Interviewer: The target is a winged helix-turn-helix domain-containing protein from Bacteroidales.

Target sequence: MMEKTKIGVNAGKVWRILNEKGELSMFDLCRDLGLTFEDVVLAIGWLARENKIFLRKRDEMLFASIENIEFTFG

Starting binder: DEADELFDRFVRLARERLRAARSPREATSSPFTALALKVLQVLLPGEPLSPDEVRRRFREAIEEDPAAALALEVYDEAVAS

Predicted starting complex, target first:
Amino acid sequence: MMEKTKIGVNAGKVWRILNEKGELSMFDLCRDLGLTFEDVVLAIGWLARENKIFLRKRDEMLFASIENIEFTFG
Amino acid sequence: DEADELFDRFVRLARERLRAARSPREATSSPFTALALKVLQVLLPGEPLSPDEVRRRFREAIEEDPAAALALEVYDEAVAS
């Protein structure tokens, strides 16, 4: 079915750009990927269900990242 | 198949609810995020489930996070349509 495939494709796009840029807001994801807000939210849901994404809220905006926090002393 | 058609209808209704949001800030509120998470958590592809089993999983999710009730509303609407 089209919706399932579309969500999976968009989840891949989100995953890749987060790997490249680190943490991005929901707004940045829409802008940088050229996706609607609906598409980004559903893709985020896909990744969050798989425990592949970290979400945090700052200044009334939701931010996503895939990096687990690992301390680097330096 | 029937599970895939229901999933498609559910997602279309969820998109409609998300599109009604007036701003990215409003749309990133926890109810909309909870909707997306619970939709995909319950109806994941690869396992066709009966409506009774789906509703049971939603009820369990609501016990953990009452915001999941919104997802059950959208699911019931999808089934009825």
């Amino acid at each position: 079915m089209m919706e399932k495939t579309k969500i999976g494709v968009n989840a891949g796009k989100v995953w890749r750009i987060l790997n490249e840029k680190g943490e991005l807001s929901m707004f940045d994801l829409c802008r940088d990927l050229g996706l609607t807000f609906e598409d980004v939210v559903l893709a985020i849901g896909w990744l969050a269900r798989e425990n592949k994404i970290f979400l945090r809220k700052r200044d009334e905006m939701l931010f996503a990242s895939i990096e687990n926090i690992e301390f680097t002393f330096g | 198949d029937e599970a895939d058609e229901l999933f498609d209808r559910f997602v279309r209704l969820a998109r409609e609810r998300l599109r009604a949001a007036r701003s990215p800030r409003e749309a990133t509120s926890s109810p909309f995020t909870a909707l997306a998470l619970k939709v995909l958590q319950v109806l994941l592809p690869g396992e066709p489930l009966s409506p009774d089993e789906v509703r049971r999983r939603f009820r369990e999710a609501i016990e953990e996070d009452p915001a999941a009730a919104l997802a059950l509303e959208v699911y019931d609407e999808a089934v009825a349509s």

Designer: All the structures and effects here are predicted by models, with no experimental test.

Interviewer: The first step changes the binder by Glu5→Ile/Arg19→Tyr/Ala36→Thr. Arg19 forms a salt bridge with target Glu38, Ala36 rests on target Val41, and Glu5 has no stable contact. What happens?

Designer: The combination is expected to hurt. No reliable placement on the target emerges. Losing the salt bridge may contribute, but the substitutions can't be judged separately.

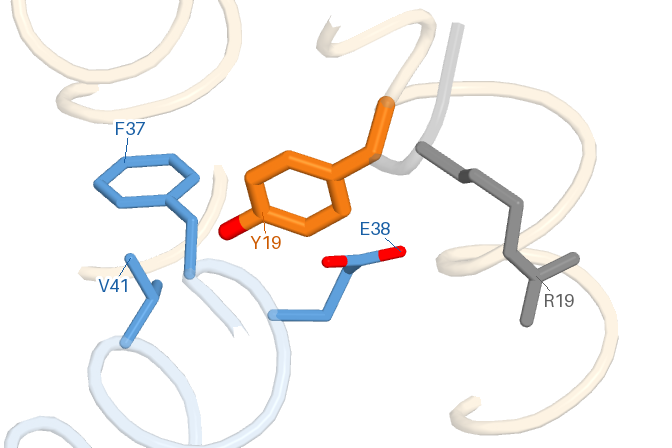
Arg19→Tyr beside target Phe37, Glu38 and Val41, with the old side chain gray, the new one orange and target residues blue. The close-ups each come from a single predicted structure, whose polar contacts are dashed; the text counts only contacts that most of the models share.

Interviewer: What about Asp4→Ser/Leu44→Val? Asp4 touches target Met1 and pairs with target Lys4, while Leu44 lies against target Arg49.

Designer: That is predicted to be harmless, without a gain, so the starting design remains the parent. Val44 still reaches target Arg49, while Ser4 loses its partners, suggesting that this salt bridge is dispensable.

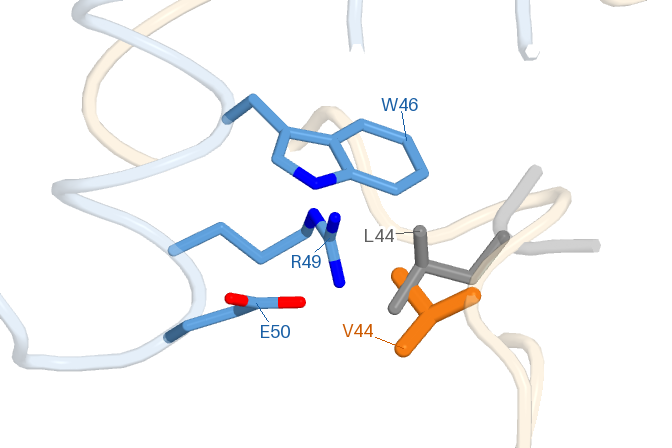
Leu44→Val beside target Trp46, Arg49 and Glu50.

Interviewer: And Ala36→Phe/Leu44→Met, at the positions touching target Val41 and Arg49, respectively?

Designer: This variant is predicted to bind worse. Both positions keep their partners, while target Trp46 trades contact with binder Pro45 for binder Phe7. The larger ring finds no additional partner and may fit poorly in this setting, though Met44 could also be responsible.

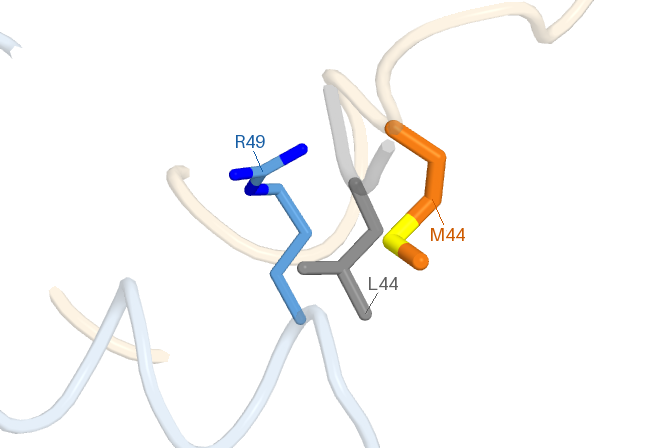
Leu44→Met beside target Arg49, with the old binder overlaid on the new pose.

Interviewer: Binder Ala27 sits in a loop against target Phe37. What does Ala27→Leu do?

Designer: The predicted effect is neutral, and the parent stays. Leucine meets the same ring, so the extra bulk seems to add little.

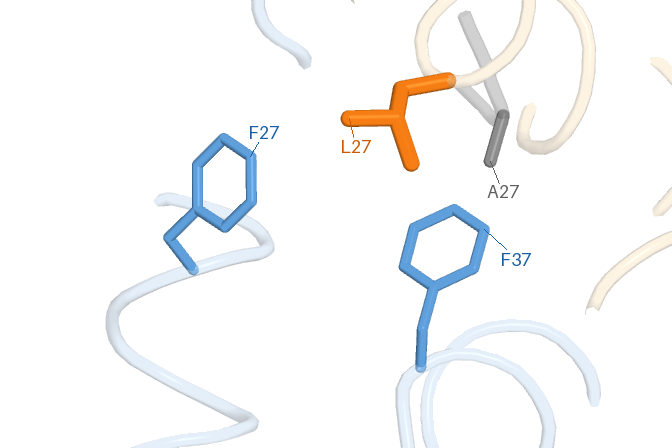
Ala27→Leu beside target Phe27 and Phe37.

Interviewer: Next is Leu18→His/Ala36→Phe/Leu40→Pro. In the first helix, Leu18 touches target Glu38 and Val41. In the second, Ala36 touches target Val41, and Leu40 meets target Gly45 and Trp46. How does it fare?

Designer: It is predicted to bind far better and becomes the parent. His18 hydrogen-bonds to target Glu38, whose salt bridge switches from binder Arg19 to Arg15. Phe36 spreads over target Glu38, Val41 and Leu42. Pro40 sits against target Leu42, Gly45 and Trp46, with a backbone hydrogen bond to target Arg49.

Phe36 was part of an unfavorable pair earlier, so its surroundings probably matter. Compact proline may let the helix settle closer to the target's glycine and seat the ring, but the credit belongs to the whole set.

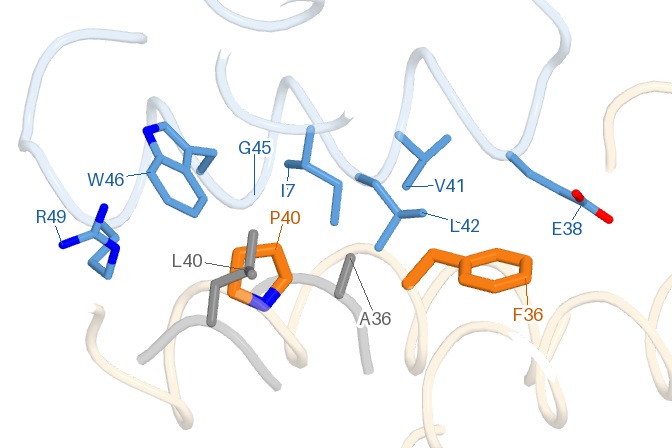
Leu40→Pro and Ala36→Phe among target residues including Val41, Leu42, Gly45 and Trp46.

Interviewer: In this parent, Ala27 has no lasting contact and Val39 only grazes target Leu42. What about Ala27→Gly/Val39→Leu?

Designer: The pair is expected to help, and both carry forward. Their own contacts are faint, Gly27 with target Glu60 and Leu39 with target Leu42. However, binder Thr28 gains a backbone-to-backbone hydrogen bond with target Glu60, binder His18 reaches target Phe37, and binder Arg19 regains its salt bridge. Glycine's backbone freedom may let the binder's loop line up with the target's.

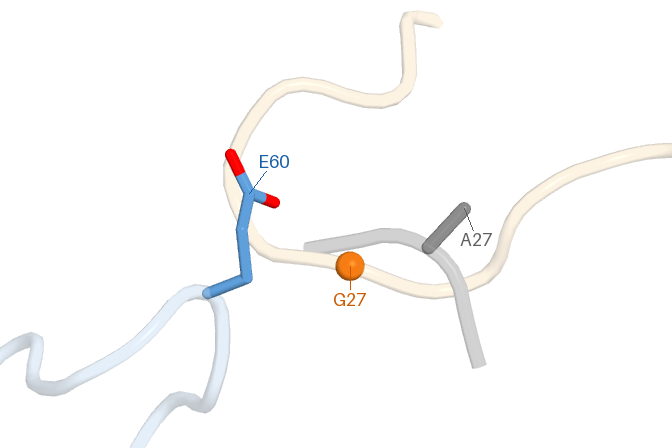
Ala27→Gly beside target Glu60.

Interviewer: How about Val11→Leu/Phe36→Met/Leu39→Lys? Val11 touches target Glu3, Phe36 covers target Phe37, Glu38, Val41 and Leu42, and Leu39 brushes that same leucine.

Designer: The predicted effect is strongly negative, with no dependable model of the complex. Removing the ring and placing a charge near a hydrophobic patch are both plausible causes.

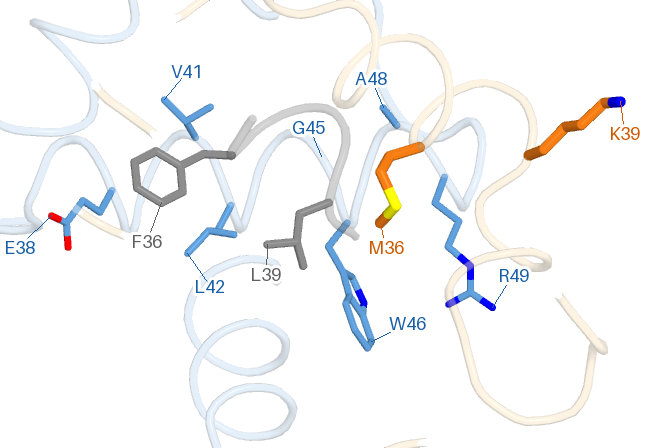
Phe36→Met and Leu39→Lys overlaid on the parent's pose, near target residues including Glu38, Val41 and Leu42.

Interviewer: Take Gly27→Ala/Asp52→Glu/Arg57→Ala. Gly27 skims target Glu60, and the others sit in the third helix without stable target contacts. What follows?

Designer: This is expected to hurt badly. Binder Thr28 loses its backbone bond to target Glu60 and its contact with target Lys57, and binder Arg19 loses its salt bridge. Added packing by binder Leu39 and Leu44 doesn't compensate. That fits a loop that prefers glycine, although the third-helix substitutions could affect the fold.

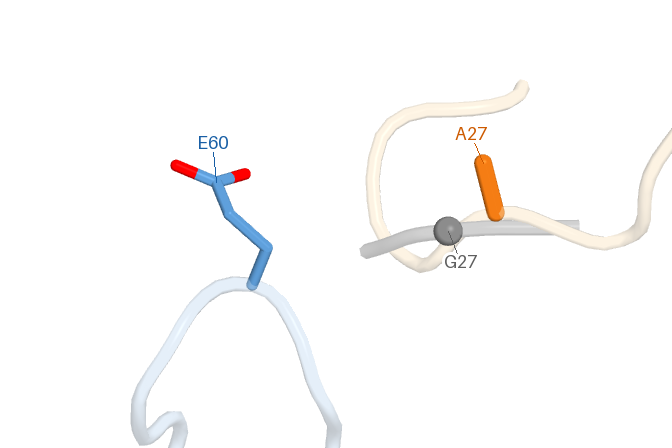
Gly27→Ala beside target Glu60.

Interviewer: And Ser81→Gln, at the binder's C-terminus, where serine has no regular target partner?

Designer: It is predicted to be harmless, but isn't kept. Glutamine finds no partner either.

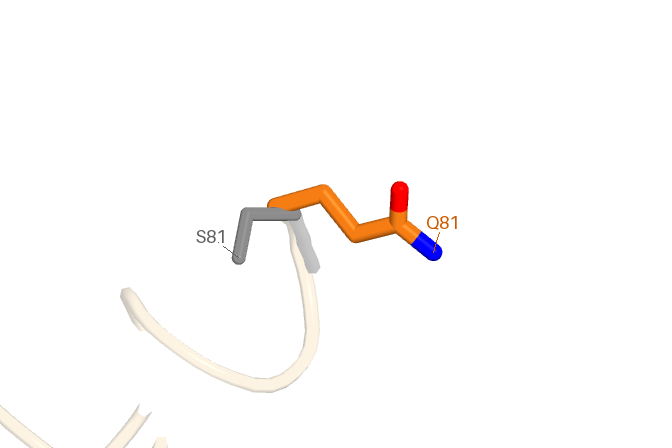
Ser81→Gln, with no target residue near enough to draw.

Interviewer: What does Phe36→Ile/Leu44→Lys do? Phe36 covers the patch around target Val41, and Leu44 leans on target Arg49.

Designer: The variant is predicted to bind far worse. Ile36 keeps target Val41 and Leu42 but misses target Phe37 and Glu38, and several contacts from the loop around binder Thr28 disappear. Lys44 puts a positive charge beside target Arg49. Reduced coverage and repulsion could both contribute.

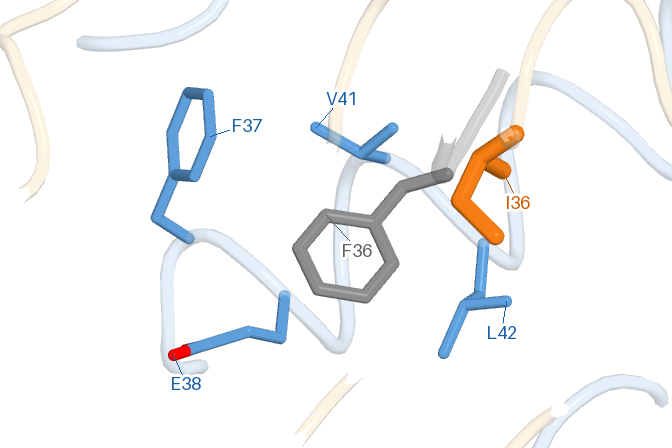
Phe36→Ile beside target Phe37, Glu38, Val41 and Leu42.

Interviewer: Consider His18→Tyr/Thr28→Leu/Thr33→Ile. His18 hydrogen-bonds to target Glu38 and, like Thr33, touches target Phe37. Thr28 lies against target Lys57, Glu60, Met61 and Leu62. What is the prediction?

Designer: The set is predicted to be harmful. All three keep their packing partners, but the hydrogen bonds from binder positions 18 and 28 vanish. So do binder Ser29's bond to target Glu60 and binder Arg15's bridge to target Glu38. Packing alone apparently can't replace those polar links.

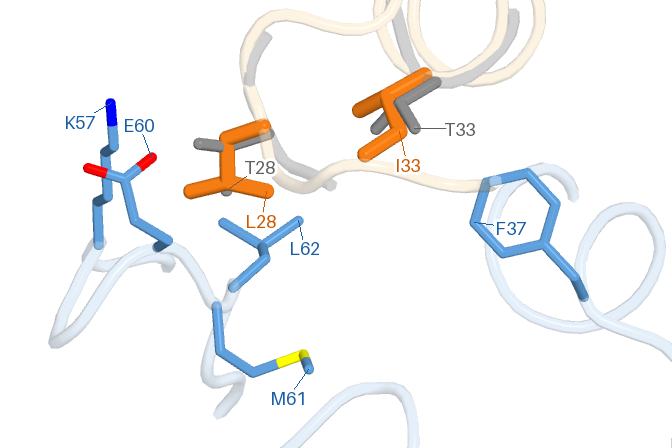
Thr28→Leu and Thr33→Ile beside target Phe37, Lys57, Glu60, Met61 and Leu62.

Interviewer: Phe10, in the binder's first helix, makes no consistent target contact. What about Phe10→Val?

Designer: The predicted effect is positive, and this becomes the parent. Val10 has no stable target contact either, but binder Leu44 takes over target Lys4 and Trp46 from binder Pro45 and gains a backbone hydrogen bond to target Arg49. The benefit looks indirect, perhaps through internal repacking that shifts this loop.

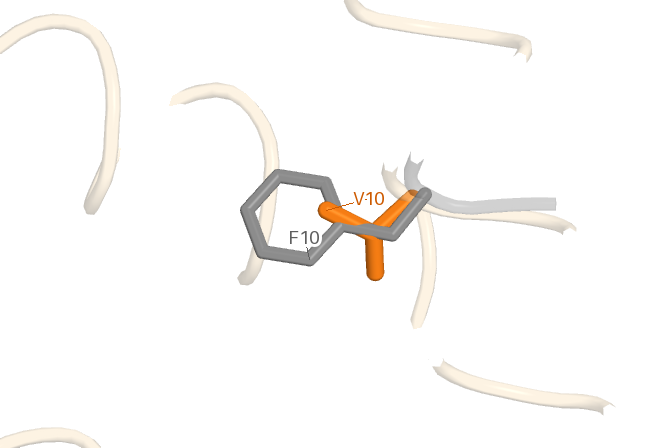
Phe10→Val, with no target residue near enough to draw.

Interviewer: What about Phe36→Arg alone, where the ring meets target Phe37, Glu38, Val41 and Leu42?

Designer: That is expected to hurt severely, and no convincing bound arrangement remains. Although arginine could in principle pair with target Glu38, the patch is mostly hydrophobic and probably resists a buried charge.

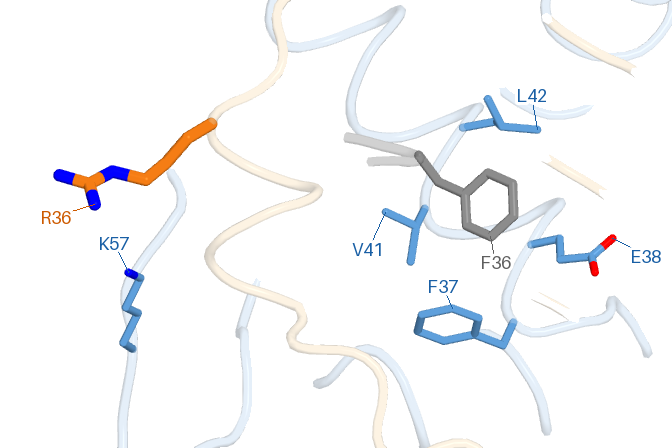
Phe36→Arg overlaid on the parent's pose, near target Phe37, Glu38, Val41, Leu42 and Lys57.

Interviewer: And Val11→Arg/Thr28→Tyr/Thr33→Leu? Val11 meets target Glu3, Thr28 holds the target's Glu60 loop, and Thr33 lightly touches target Phe37 and Val41.

Designer: This is predicted to be very harmful. The binder's placement becomes uncertain, so contacts can't explain the result. All three side chains grow, which makes crowding a possibility.

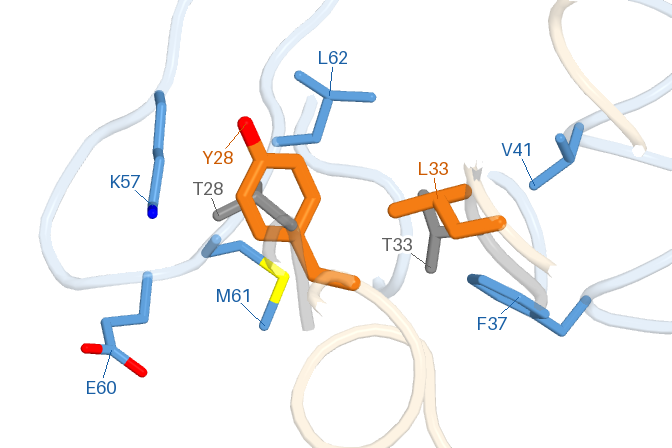
Thr28→Tyr and Thr33→Leu near target residues including Phe37, Val41, Lys57 and Glu60.

Interviewer: The next step is His18→Asn/Thr28→Lys/Leu44→Gln. His18 contacts target Phe37 and Glu38, Thr28 the target's Glu60 loop, and Leu44 target Lys4, Trp46 and Arg49. How does it compare?

Designer: It is predicted to bind worse. Asn18 keeps the hydrogen bond to target Glu38 but loses the packing. Lys28 leaves the target loop, possibly repelled by target Lys57, and Gln44 retains only packing with target Arg49. Any of these losses could matter.

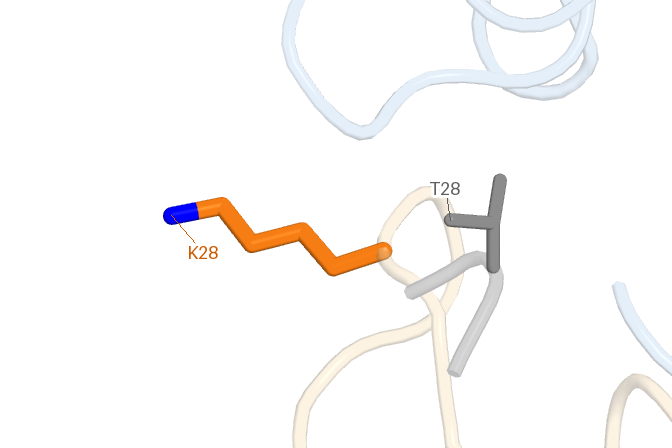
Thr28→Lys, with the old binder overlaid on the new pose and no target residue near enough to draw.

Interviewer: Binder Val11 touches just target Glu3. What does Val11→Ile do?

Designer: The predicted effect is neutral, so valine stays. Isoleucine also reaches target Ile7 and Leu42, but those contacts bring no evident advantage.

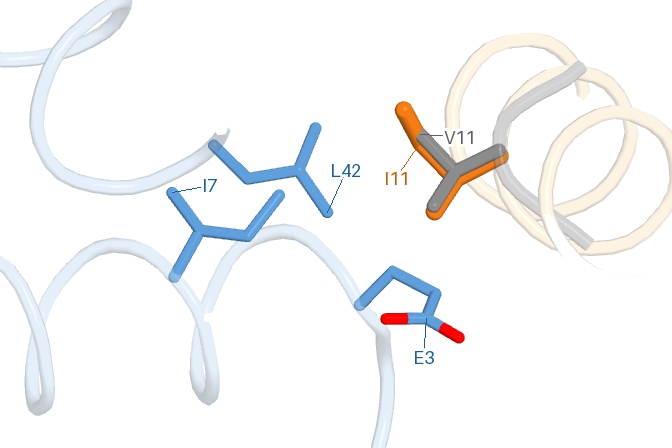
Val11→Ile beside target Glu3, Ile7 and Leu42.

Interviewer: What about Arg15→Met/Glu26→Asp/Leu37→Gly? Arg15 forms salt bridges with target Glu3, Glu38 and Asp39, though it lies near target Lys6. Glu26 touches target Phe37, and Leu37 nestles against target Val41, Ile44 and Leu55.

Designer: The predicted effect is sharply negative, and the complex can't be modelled with confidence. Methionine cannot form salt bridges, while glycine removes a hydrophobic side chain and tends to destabilize helices. Either could outweigh relief from the nearby lysine's charge.

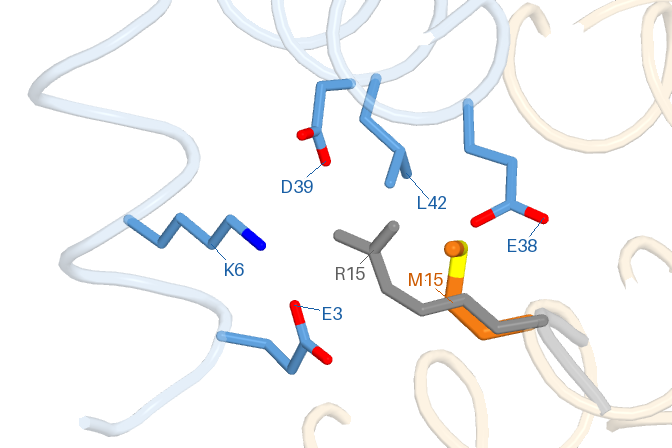
Arg15→Met overlaid on the parent's pose, near target Glu3, Lys6, Glu38, Asp39 and Leu42.

Interviewer: And Glu5→Asp/Gly27→Tyr/Pro40→Ala? Glu5 and Gly27 graze target Met2 and Glu60, respectively, while Pro40 sits on target Leu42, Gly45 and Trp46.

Designer: That is expected to hurt a great deal. Tyr27 reaches target Phe27 and Met61, but Ala40 loses target Trp46, and binder Gln41 loses target Ala48 and Arg49. Proline may help position this stretch of helix, though replacing the loop glycine could also be costly.

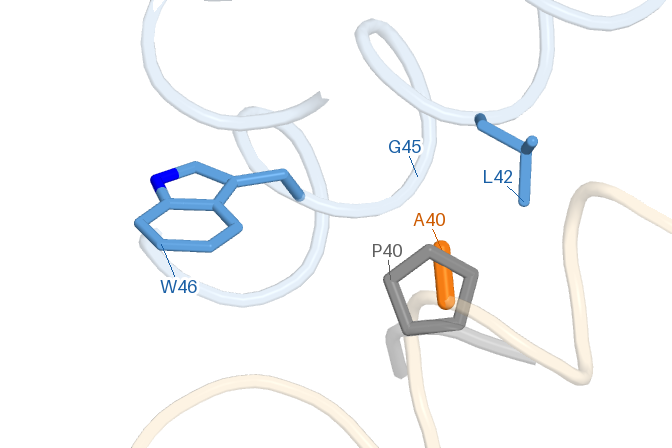
Pro40→Ala beside target Leu42, Gly45 and Trp46.

Interviewer: What does Val11→Leu do by itself, at the contact with target Glu3?

Designer: It is predicted to be harmless, and the parent is unchanged. Leu11 adds target Leu42, while a few contacts elsewhere slip away. This suggests that the earlier loss with Val11→Leu/Phe36→Met/Leu39→Lys came mainly from the other substitutions, although the parent differed.

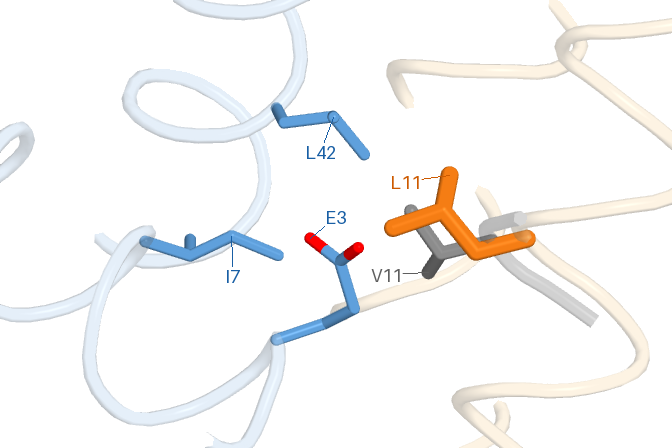
Val11→Leu beside target Glu3, Ile7 and Leu42.

Interviewer: Which design comes out best overall?

Designer: The one carrying Phe10→Val/Leu18→His/Ala27→Gly/Ala36→Phe/Val39→Leu/Leu40→Pro. It is predicted to bind far better than the start, with a confidently modelled interface.

Final binder: DEADELFDRVVRLARERHRAARSPREGTSSPFTALFLKLPQVLLPGEPLSPDEVRRRFREAIEEDPAAALALEVYDEAVAS

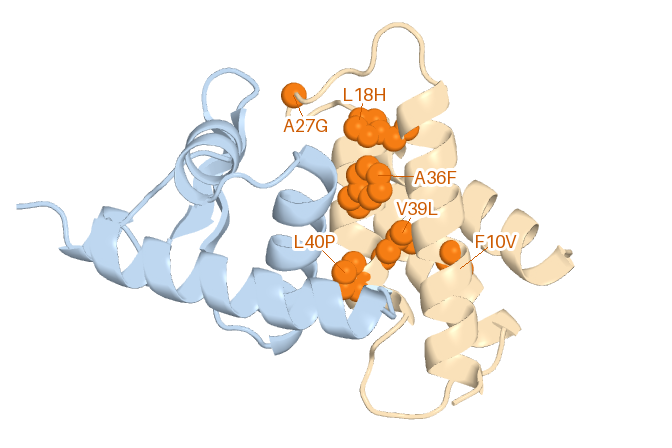
The whole final complex, with the target pale blue, the binder pale orange and side chains that differ from the start as orange spheres.

Interviewer: So what does this target want from a binder?

Designer: The predictions favor a closely fitted hydrophobic centre: binder Phe36 over target Phe37, Val41 and Leu42, binder Leu37 against target Ile44 and Leu55, and compact Pro40 by target Gly45 and Trp46. Binder Leu44 extends that surface to target Lys4 and Arg49.

Around it, they favor polar links: binder Arg15 facing target Glu3, Glu38 and Asp39, and binder His18 both packing and hydrogen-bonding at target Glu38. A binder loop with Gly27 and Thr28 suits backbone pairing with target Glu60. Away from the interface, valine is preferred to phenylalanine at binder position 10, while position 11 accepts valine, isoleucine or leucine at its target contact.

The clearest thing to avoid is arginine at binder position 36. The predictions also disfavor variants that remove that ring in other ways, put lysine at binder position 39 or 44, enlarge binder Gly27 or Thr28, or strip out binder Arg15 and Leu37. Those warnings come from combined substitutions, so each is less certain on its own.